Interviewer: How does a small helical binder grip a surface that mixes aromatic rings with exposed backbone, where it must cover greasy side chains without stranding polar groups? That is the problem posed by a DUF4237 domain-containing protein from Eubacteriales.

The target sequence is: MFKEGKSFDEVKKVVEGGLSESGLDSGLTQSQIEKIVNTPKGSRPDPSSYLSQEYIEAHLAQFNDGVSVIQTEWAYKRYSEINGFVGVPDDNSLFVMPKNYCDDVIERANGNISIIEKELGFPEGYFSDGGGLIRIDAPNTPELNIRIPSGNETGANIHWIPGGKTSGGVPEAITNTIPLKDTTITRIDVD

The starting minibinder, of 63 residues, is: MITREELEKNGLRAYAILINYGPKPALREIENEKIKKLFEEFIELHEKKGITVEEFINEVMSR

In silico complex, binder last:
Amino acid sequence: MFKEGKSFDEVKKVVEGGLSESGLDSGLTQSQIEKIVNTPKGSRPDPSSYLSQEYIEAHLAQFNDGVSVIQTEWAYKRYSEINGFVGVPDDNSLFVMPKNYCDDVIERANGNISIIEKELGFPEGYFSDGGGLIRIDAPNTPELNIRIPSGNETGANIHWIPGGKTSGGVPEAITNTIPLKDTTITRIDVD
Amino acid sequence: MITREELEKNGLRAYAILINYGPKPALREIENEKIKKLFEEFIELHEKKGITVEEFINEVMSR
């Protein structure tokens, strides 16, 4: 518990048996994060070399009830639907969020696409040309090989940070590509 | 002169964004204007003919 910054609410979140899912702490300092992100992409260390096994297990447990990806309808129809799978085959990777997290974001957004953009850490208008949004859900089976991103993955952009959370605090993980036959695809109602 | 490594690095990253969110977000990730123009060409060819990023890179490198 305690004090310098504003943190009494943060202390209460930790009370649930270590860090809560929303308060789960990787233990990385700003200096460690900077060192990792300043390492050239392709050469970044494996997450197990700087994250504890306890953290990795707790982080990935957030995905136990399923994984989700949000796509614009434009992109889904032109790539995932035609290809028959979601993700990048070149390195067998797909960035996912926990299904329960996706449920919560969509519920909080209540049809407001700008809230979805904000909650997922995207600039306002990021989805505007996409013709609507869909979500793609899958159960977390062993075939997904779920893992914490190293930052070397094809889709890791300049905003990626180590630890398994986006800069906006969204829990993320990497799976293998997922055949569409193993997914459930649902249109997201947005205004 | 654009190397294969530069095309792969930028093109595959932009492709990962493209397949989820579309061309405008994907093109924002490319700073090099020559590579951005090539990726715009790729998007059009992918949409019309279904070429892959790898096939496109191979074609560009053969020019």
């Amino acid at each position: 518990m305690f004090k310098e910054g504003k943190s009494f609410d943060e202390v209460k979140k930790v009370v649930e048996g270590g860090l809560s899912e929303s308060g789960l702490d990787s233990g990385l300092t700003q200096s460690q994060i900077e060192k990792i992100v300043n390492t050239p992409k392709g050469s970044r260390p494996d997450p197990s070399s700087y994250l504890s096994q306890e953290y990795i297990e707790a982080h990935l447990a957030q995905f136990n009830d399923g994984v989700s990806v949000i796509q614009t309808e434009w992109a889904y129809k032109r790539y995932s639907e035609i290809n028959g799978f979601v993700g990048v085959p070149d390195d067998n990777s797909l960035f996912v969020m926990p299904k329960n997290y996706c449920d919560d974001v969509i519920e909080r957004a209540n049809g407001n696409i700008s809230i979805i953009e904000k909650e997922l850490g995207f600039p306002e208008g990021y989805f505007s040309d996409g013709g609507g949004l869909i979500r793609i859900d899958a159960p977390n089976t062993p075939e997904l090989n779920i893992r914490i991103p190293s930052g070397n993955e094809t889709g890791a952009n300049i905003h990626w940070i180590p630890g398994g959370k986006t800069s906006g605090g969204v829990p993320e993980a990497i799976t293998n590509t997922i055949p569409l036959k193993d997914t459930t695809i649902t249109r997201i109602d947005v205004d | 002169m654009i190397t294969r490594e530069e095309l792969e690095k930028n093109g595959l990253r932009a492709y990962a964004i493209l397949i989820n969110y579309g061309p405008k977000p994907a093109l924002r990730e490319i700073e090099n204007e020559k590579i951005k123009k090539l990726f715009e060409e790729f998007i059009e060819l992918h949409e019309k003919k279904g070429i892959t990023v790898e096939e496109f890179i191979n074609e560009v490198m053969s020019r």

Designer: Every structure and binding outcome here is a computed prediction, not a measurement. Each design is made from, and compared with, the best one so far, called the reference.

Interviewer: Take L12Y/Y21M, in the binder's first helix. L12 rests on target D90, while Y21 lies against target F122, Y126 and F127 and hydrogen-bonds through its backbone to T72. Does this design bind more or less avidly?

Designer: Far less avidly, by prediction. No reliable bound arrangement emerges, so there are no new contacts to read. Removing a ring from that aromatic cluster may be costly, but the bulkier residue at 12 could also be responsible.

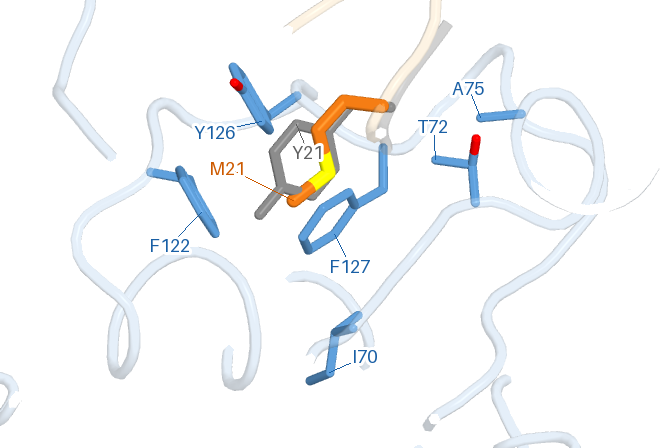
Y21M near target T72, F122, Y126 and F127, with the old side chain gray, the new one orange and target residues blue. In every panel, a dashed line is a polar contact in that particular model; the text follows the consensus of the predictions, so the two can differ.

Interviewer: In the second helix, R28 touches target P123. Is R28Y a gain or a loss?

Designer: A predicted gain, and it becomes the reference. The tyrosine meets both P123 and Y126 on the target, plausibly because a flat ring suits these cyclic side chains. Binder E29 and H46 gain hydrogen bonds to target Y126 and Y79 respectively, although binder I19 loses its contacts with target Q71 and G87.

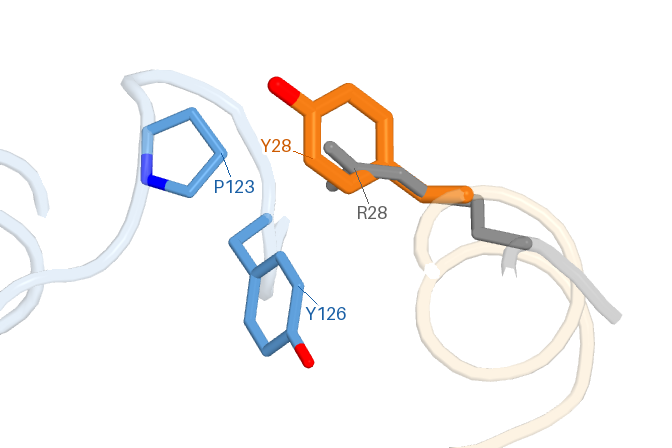
R28Y beside target P123 and Y126.

Interviewer: Binder N20 touches and hydrogen-bonds to target Q71, and pairs backbone to backbone with T72. How would N20Q change the interaction?

Designer: It is expected to strengthen it, and the edit is carried forward. Q20 keeps the packing and backbone pairing, but now hydrogen-bonds to the backbone of target I70. The extra methylene probably supplies the reach. Binder I19 also regains its backbone bond to target Q71 and touches V88.

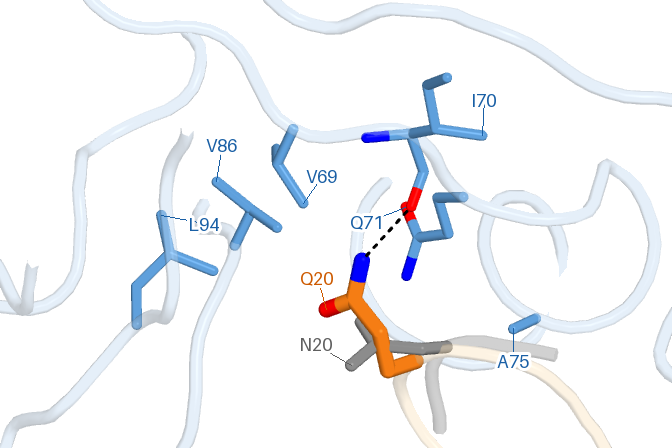
N20Q among target V69, I70 and Q71.

Interviewer: Binder A16 sits against target T154, and binder P25 against target Y126. What does A16L/P25R do to recognition?

Designer: Predicted recognition suffers greatly, and the binder cannot be placed with confidence. Leucine may crowd its site, or losing proline may unsettle the start of the second helix. The paired edits leave that open.

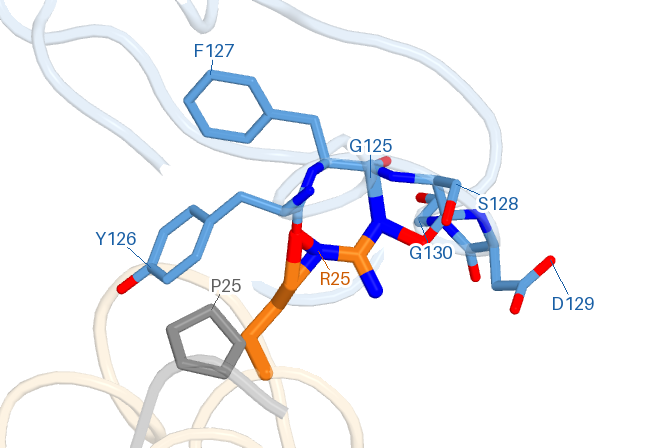
P25R near target G125, Y126 and D129.

Interviewer: Binder P23 and E47 both touch target W74, and E47 forms a salt bridge with target R78. Does P23E/E47D bind more or less avidly than the reference?

Designer: Much less avidly, as modelled. E23 still touches W74, and D47 keeps the salt bridge while resting on R78 instead of W74. However, binder Q20 trades its bonds to target I70 and T72 for bonds to Q71 and F95, suggesting that the binder sits differently.

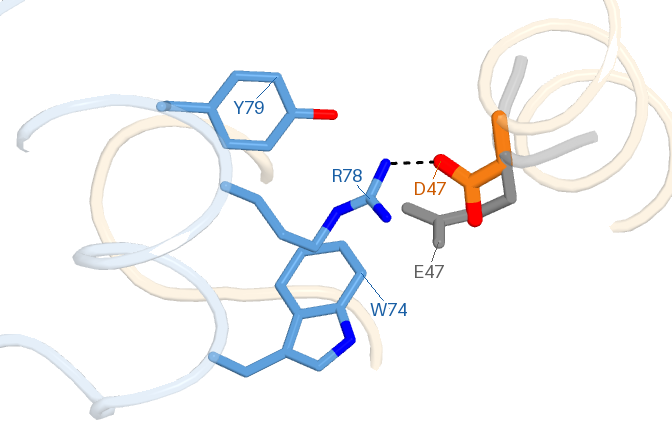
E47D with target W74, R78 and Y79.

Interviewer: Is P23I alone, replacing that proline against target W74, a gain or a loss?

Designer: A large computed loss. Isoleucine also reaches W74, yet binder Q20 again loses its bonds to target I70 and T72. Since both replacements bring this shift, I infer that proline's constrained shape helps position the neighbouring segment.

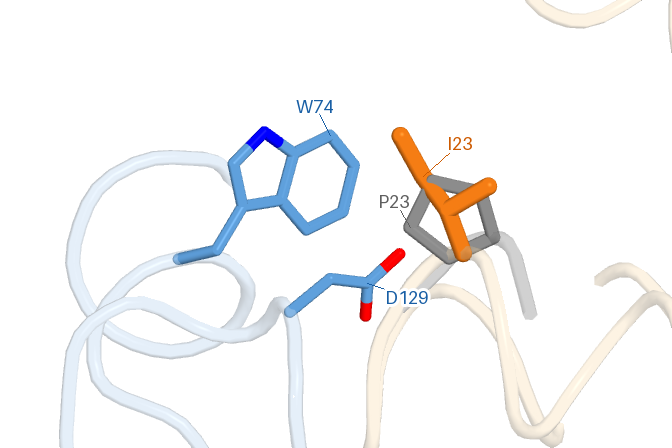
P23I with target W74 and D129.

Interviewer: In the first helix, I17 only grazes target Y126. How would I17T change the interaction?

Designer: It likely wouldn't change the predicted binding, so the reference stays. Threonine makes the same glancing contact, and there seems little at stake in making it polar.

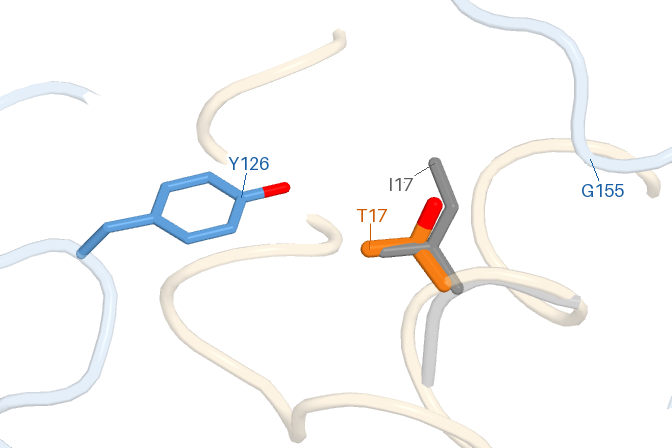
I17T near target Y126 and G155.

Interviewer: Binder Q20 bonds to target I70 and T72. Binder K24 hydrogen-bonds to target S128 and the G125 backbone, and touches D129. What does Q20N/K24E do to recognition?

Designer: Recognition suffers in the prediction. N20 bonds to target Q71 in place of I70, undoing a favourable edit. E24 loses the lysine's hydrogen bonds, touches target M1 and F2, and brings a negative charge close to D129. That repulsion may add to the loss, but its share isn't isolated.

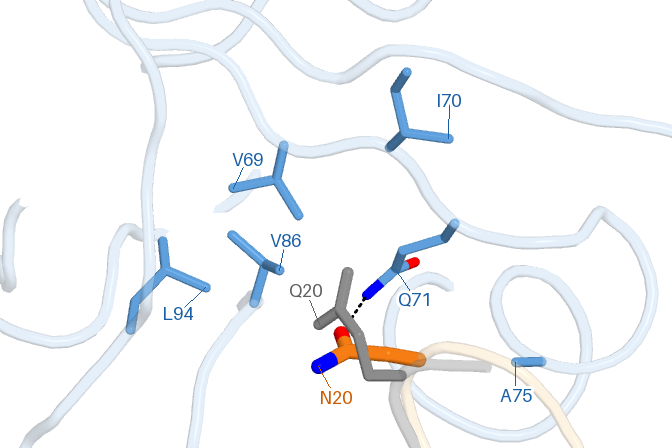
Q20N among target V69, I70 and Q71.

Interviewer: Binder K9 has no lasting target contact, while Y21 sits among target F122, Y126 and F127. Does K9E/Y21F bind more or less avidly?

Designer: More avidly, by prediction, and both edits enter the reference. E9 forms a salt bridge with target K41. F21 keeps the aromatic contacts and backbone bond, and now also presses against target Q71 and T72, while binder R13 picks up target G155. Shedding the hydroxyl may let the ring settle more snugly, but either edit could account for the gain.

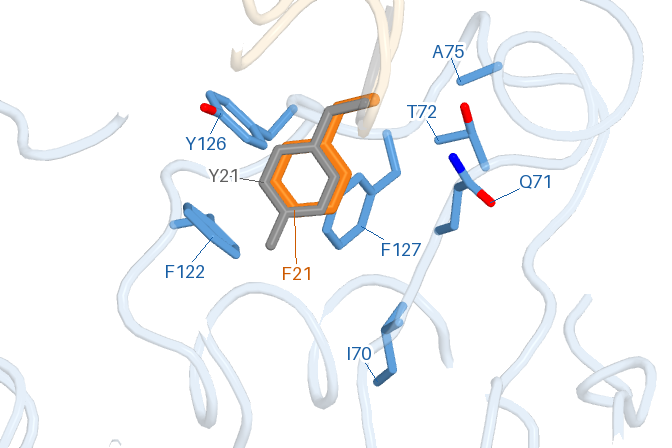
Y21F among target Q71, T72, F122, Y126 and F127.

Interviewer: Binder Q20 lies along target Q71 and reaches the I70 backbone. Is Q20R a gain or a loss?

Designer: Seemingly neither; the prediction is a wash, and glutamine stays. Arginine keeps the bonds to target I70 and T72, adds one to the F95 backbone, and leans on V69 instead of Q71. Both side chains appear long enough, and the cost of confining a charged group may offset the added bond.

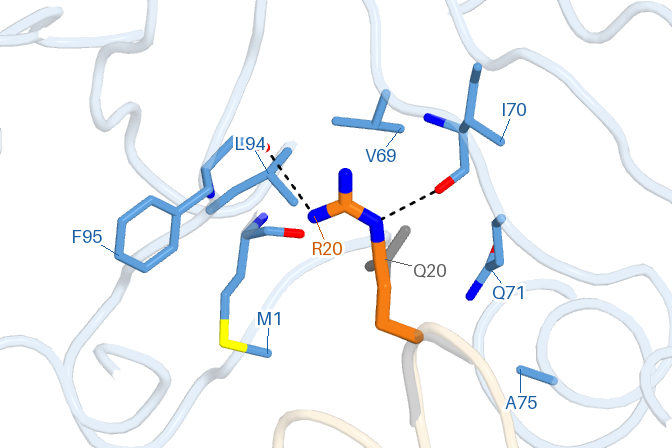
Q20R with target V69, I70, Q71 and F95.

Interviewer: In the third helix, K34 makes no persistent contact with the target. How would K34E change the interaction?

Designer: It isn't expected to change it, and the edit is left behind. Glutamate finds no regular partner either, which probably explains why reversing the charge matters so little.

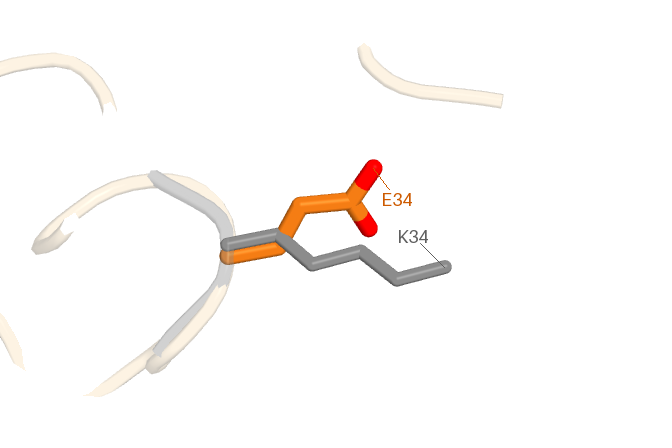
K34E, with no target residue close enough to draw.

Interviewer: Binder A16 touches target T154. What does A16V do to recognition?

Designer: Modelled recognition looks essentially the same, so alanine remains. Valine reaches target V88 and G155 as well as T154. Meanwhile binder I19 loses V88, and binder E54 comes near the similarly charged target D90, so the changes may cancel.

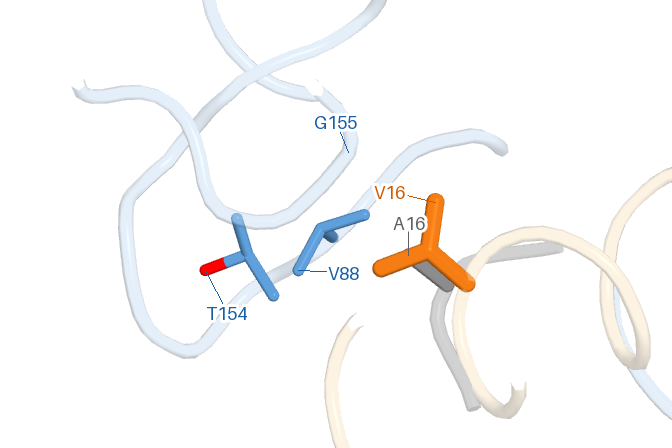
A16V beside target V88, T154 and G155.

Interviewer: Binder L18 covers target W74 and Y79. Its neighbour I19 touches target Y79 and V88, with a backbone bond to Q71. Does L18V/I19L bind more or less avidly?

Designer: Far less avidly, as computed. L19 keeps the isoleucine's partners, but V18 reaches only Y79. Along the helix, binder E9 loses its salt bridge and R13 leaves target G155, while binder L12 and Y15 gain target T154 and D90 respectively. Shortening residue 18 may tip the helix, though I can't separate that from the new branching at 19.

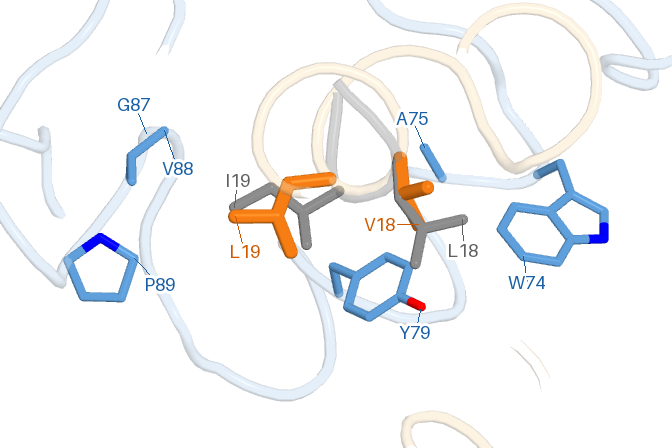
L18V/I19L near target W74, Y79 and V88.

Interviewer: Is I19R, at that same spot against target Y79 and V88, a gain or a loss?

Designer: Seemingly a wash in the prediction, so isoleucine stays. Arginine retains target Y79 and the backbone bond to Q71, swaps V88 for P89, and hydrogen-bonds to the G87 backbone. Its hydrocarbon stem probably stands in for isoleucine while its tip finds a polar partner.

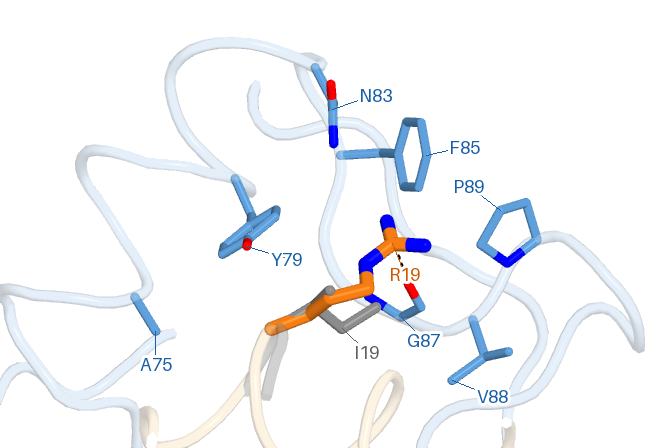
I19R with target Y79, G87, V88 and P89.

Interviewer: Binder P25 rests on target Y126. How would P25W change the interaction?

Designer: It is predicted to weaken it. Tryptophan spreads over target P123, G125 and Y126 and bonds to the Y126 backbone. But binder F21 loses target Q71, binder K24 loses its bond to G125, and binder Y28 loses Y126. The large ring seems to make its contacts at its neighbours' expense.

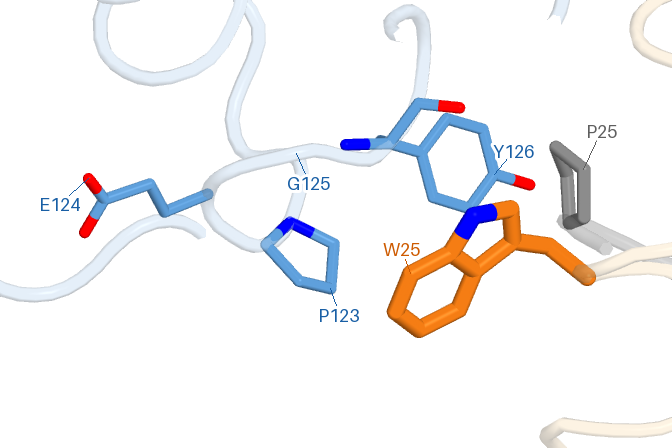
P25W beside target P123, G125 and Y126.

Interviewer: Binder E29 hydrogen-bonds to target Y126. What does E29S do to recognition?

Designer: Predicted recognition looks about the same, and the reference is unchanged. Serine holds no regular contact, while binder K24 picks up target D129. The lost bond may be worth little because water can replace it.

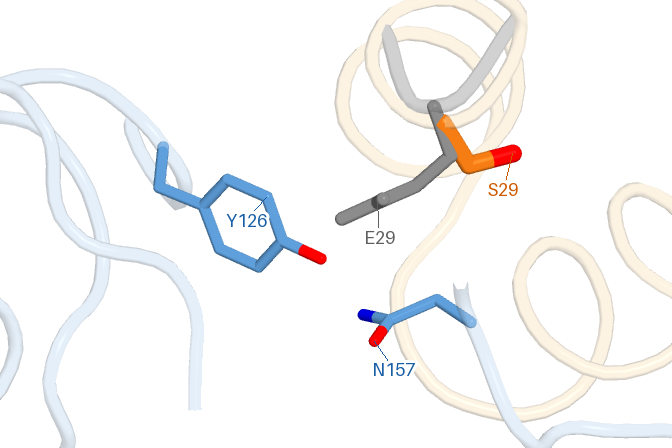
E29S near target Y126 and N157.

Interviewer: Which design ranks highest overall?

Designer: The one carrying K9E/N20Q/Y21F/R28Y, which is predicted to bind far better than the start, with a confidently modelled interface.

Its sequence is: MITREELEENGLRAYAILIQFGPKPALYEIENEKIKKLFEEFIELHEKKGITVEEFINEVMSR

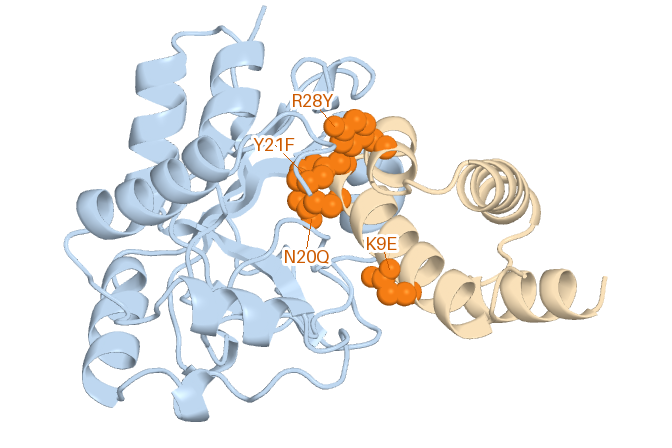
The final complex, with the target pale blue, the binder pale orange and side chains that differ from the start as orange spheres.

Interviewer: What does this target want from a binder?

Designer: The predictions favor an interface centred on binder positions 18 to 28. At 21, they favor an aromatic ring against target F122, Y126 and F127, with phenylalanine ranking best in the company of glutamate at 9, opposite target K41. At 20, they favor a polar side chain long enough to reach the target's I70 backbone, either glutamine or arginine. Tyrosine suits 28, spanning target P123 and Y126, and isoleucine or arginine serves at 19 against target Y79.

They also favor keeping the prolines at 23 and 25. Leucine at 18 and lysine at 24 look worth retaining too, though that evidence comes from paired edits. Positions 17, 29 and 34 tolerate the replacements tried, and 16 accepts alanine or valine. What they discourage is bulk at 25, possibly an acid beside target D129, and edits that pull binder Q20 away from target I70 and T72, even when the edited residue keeps its own contact.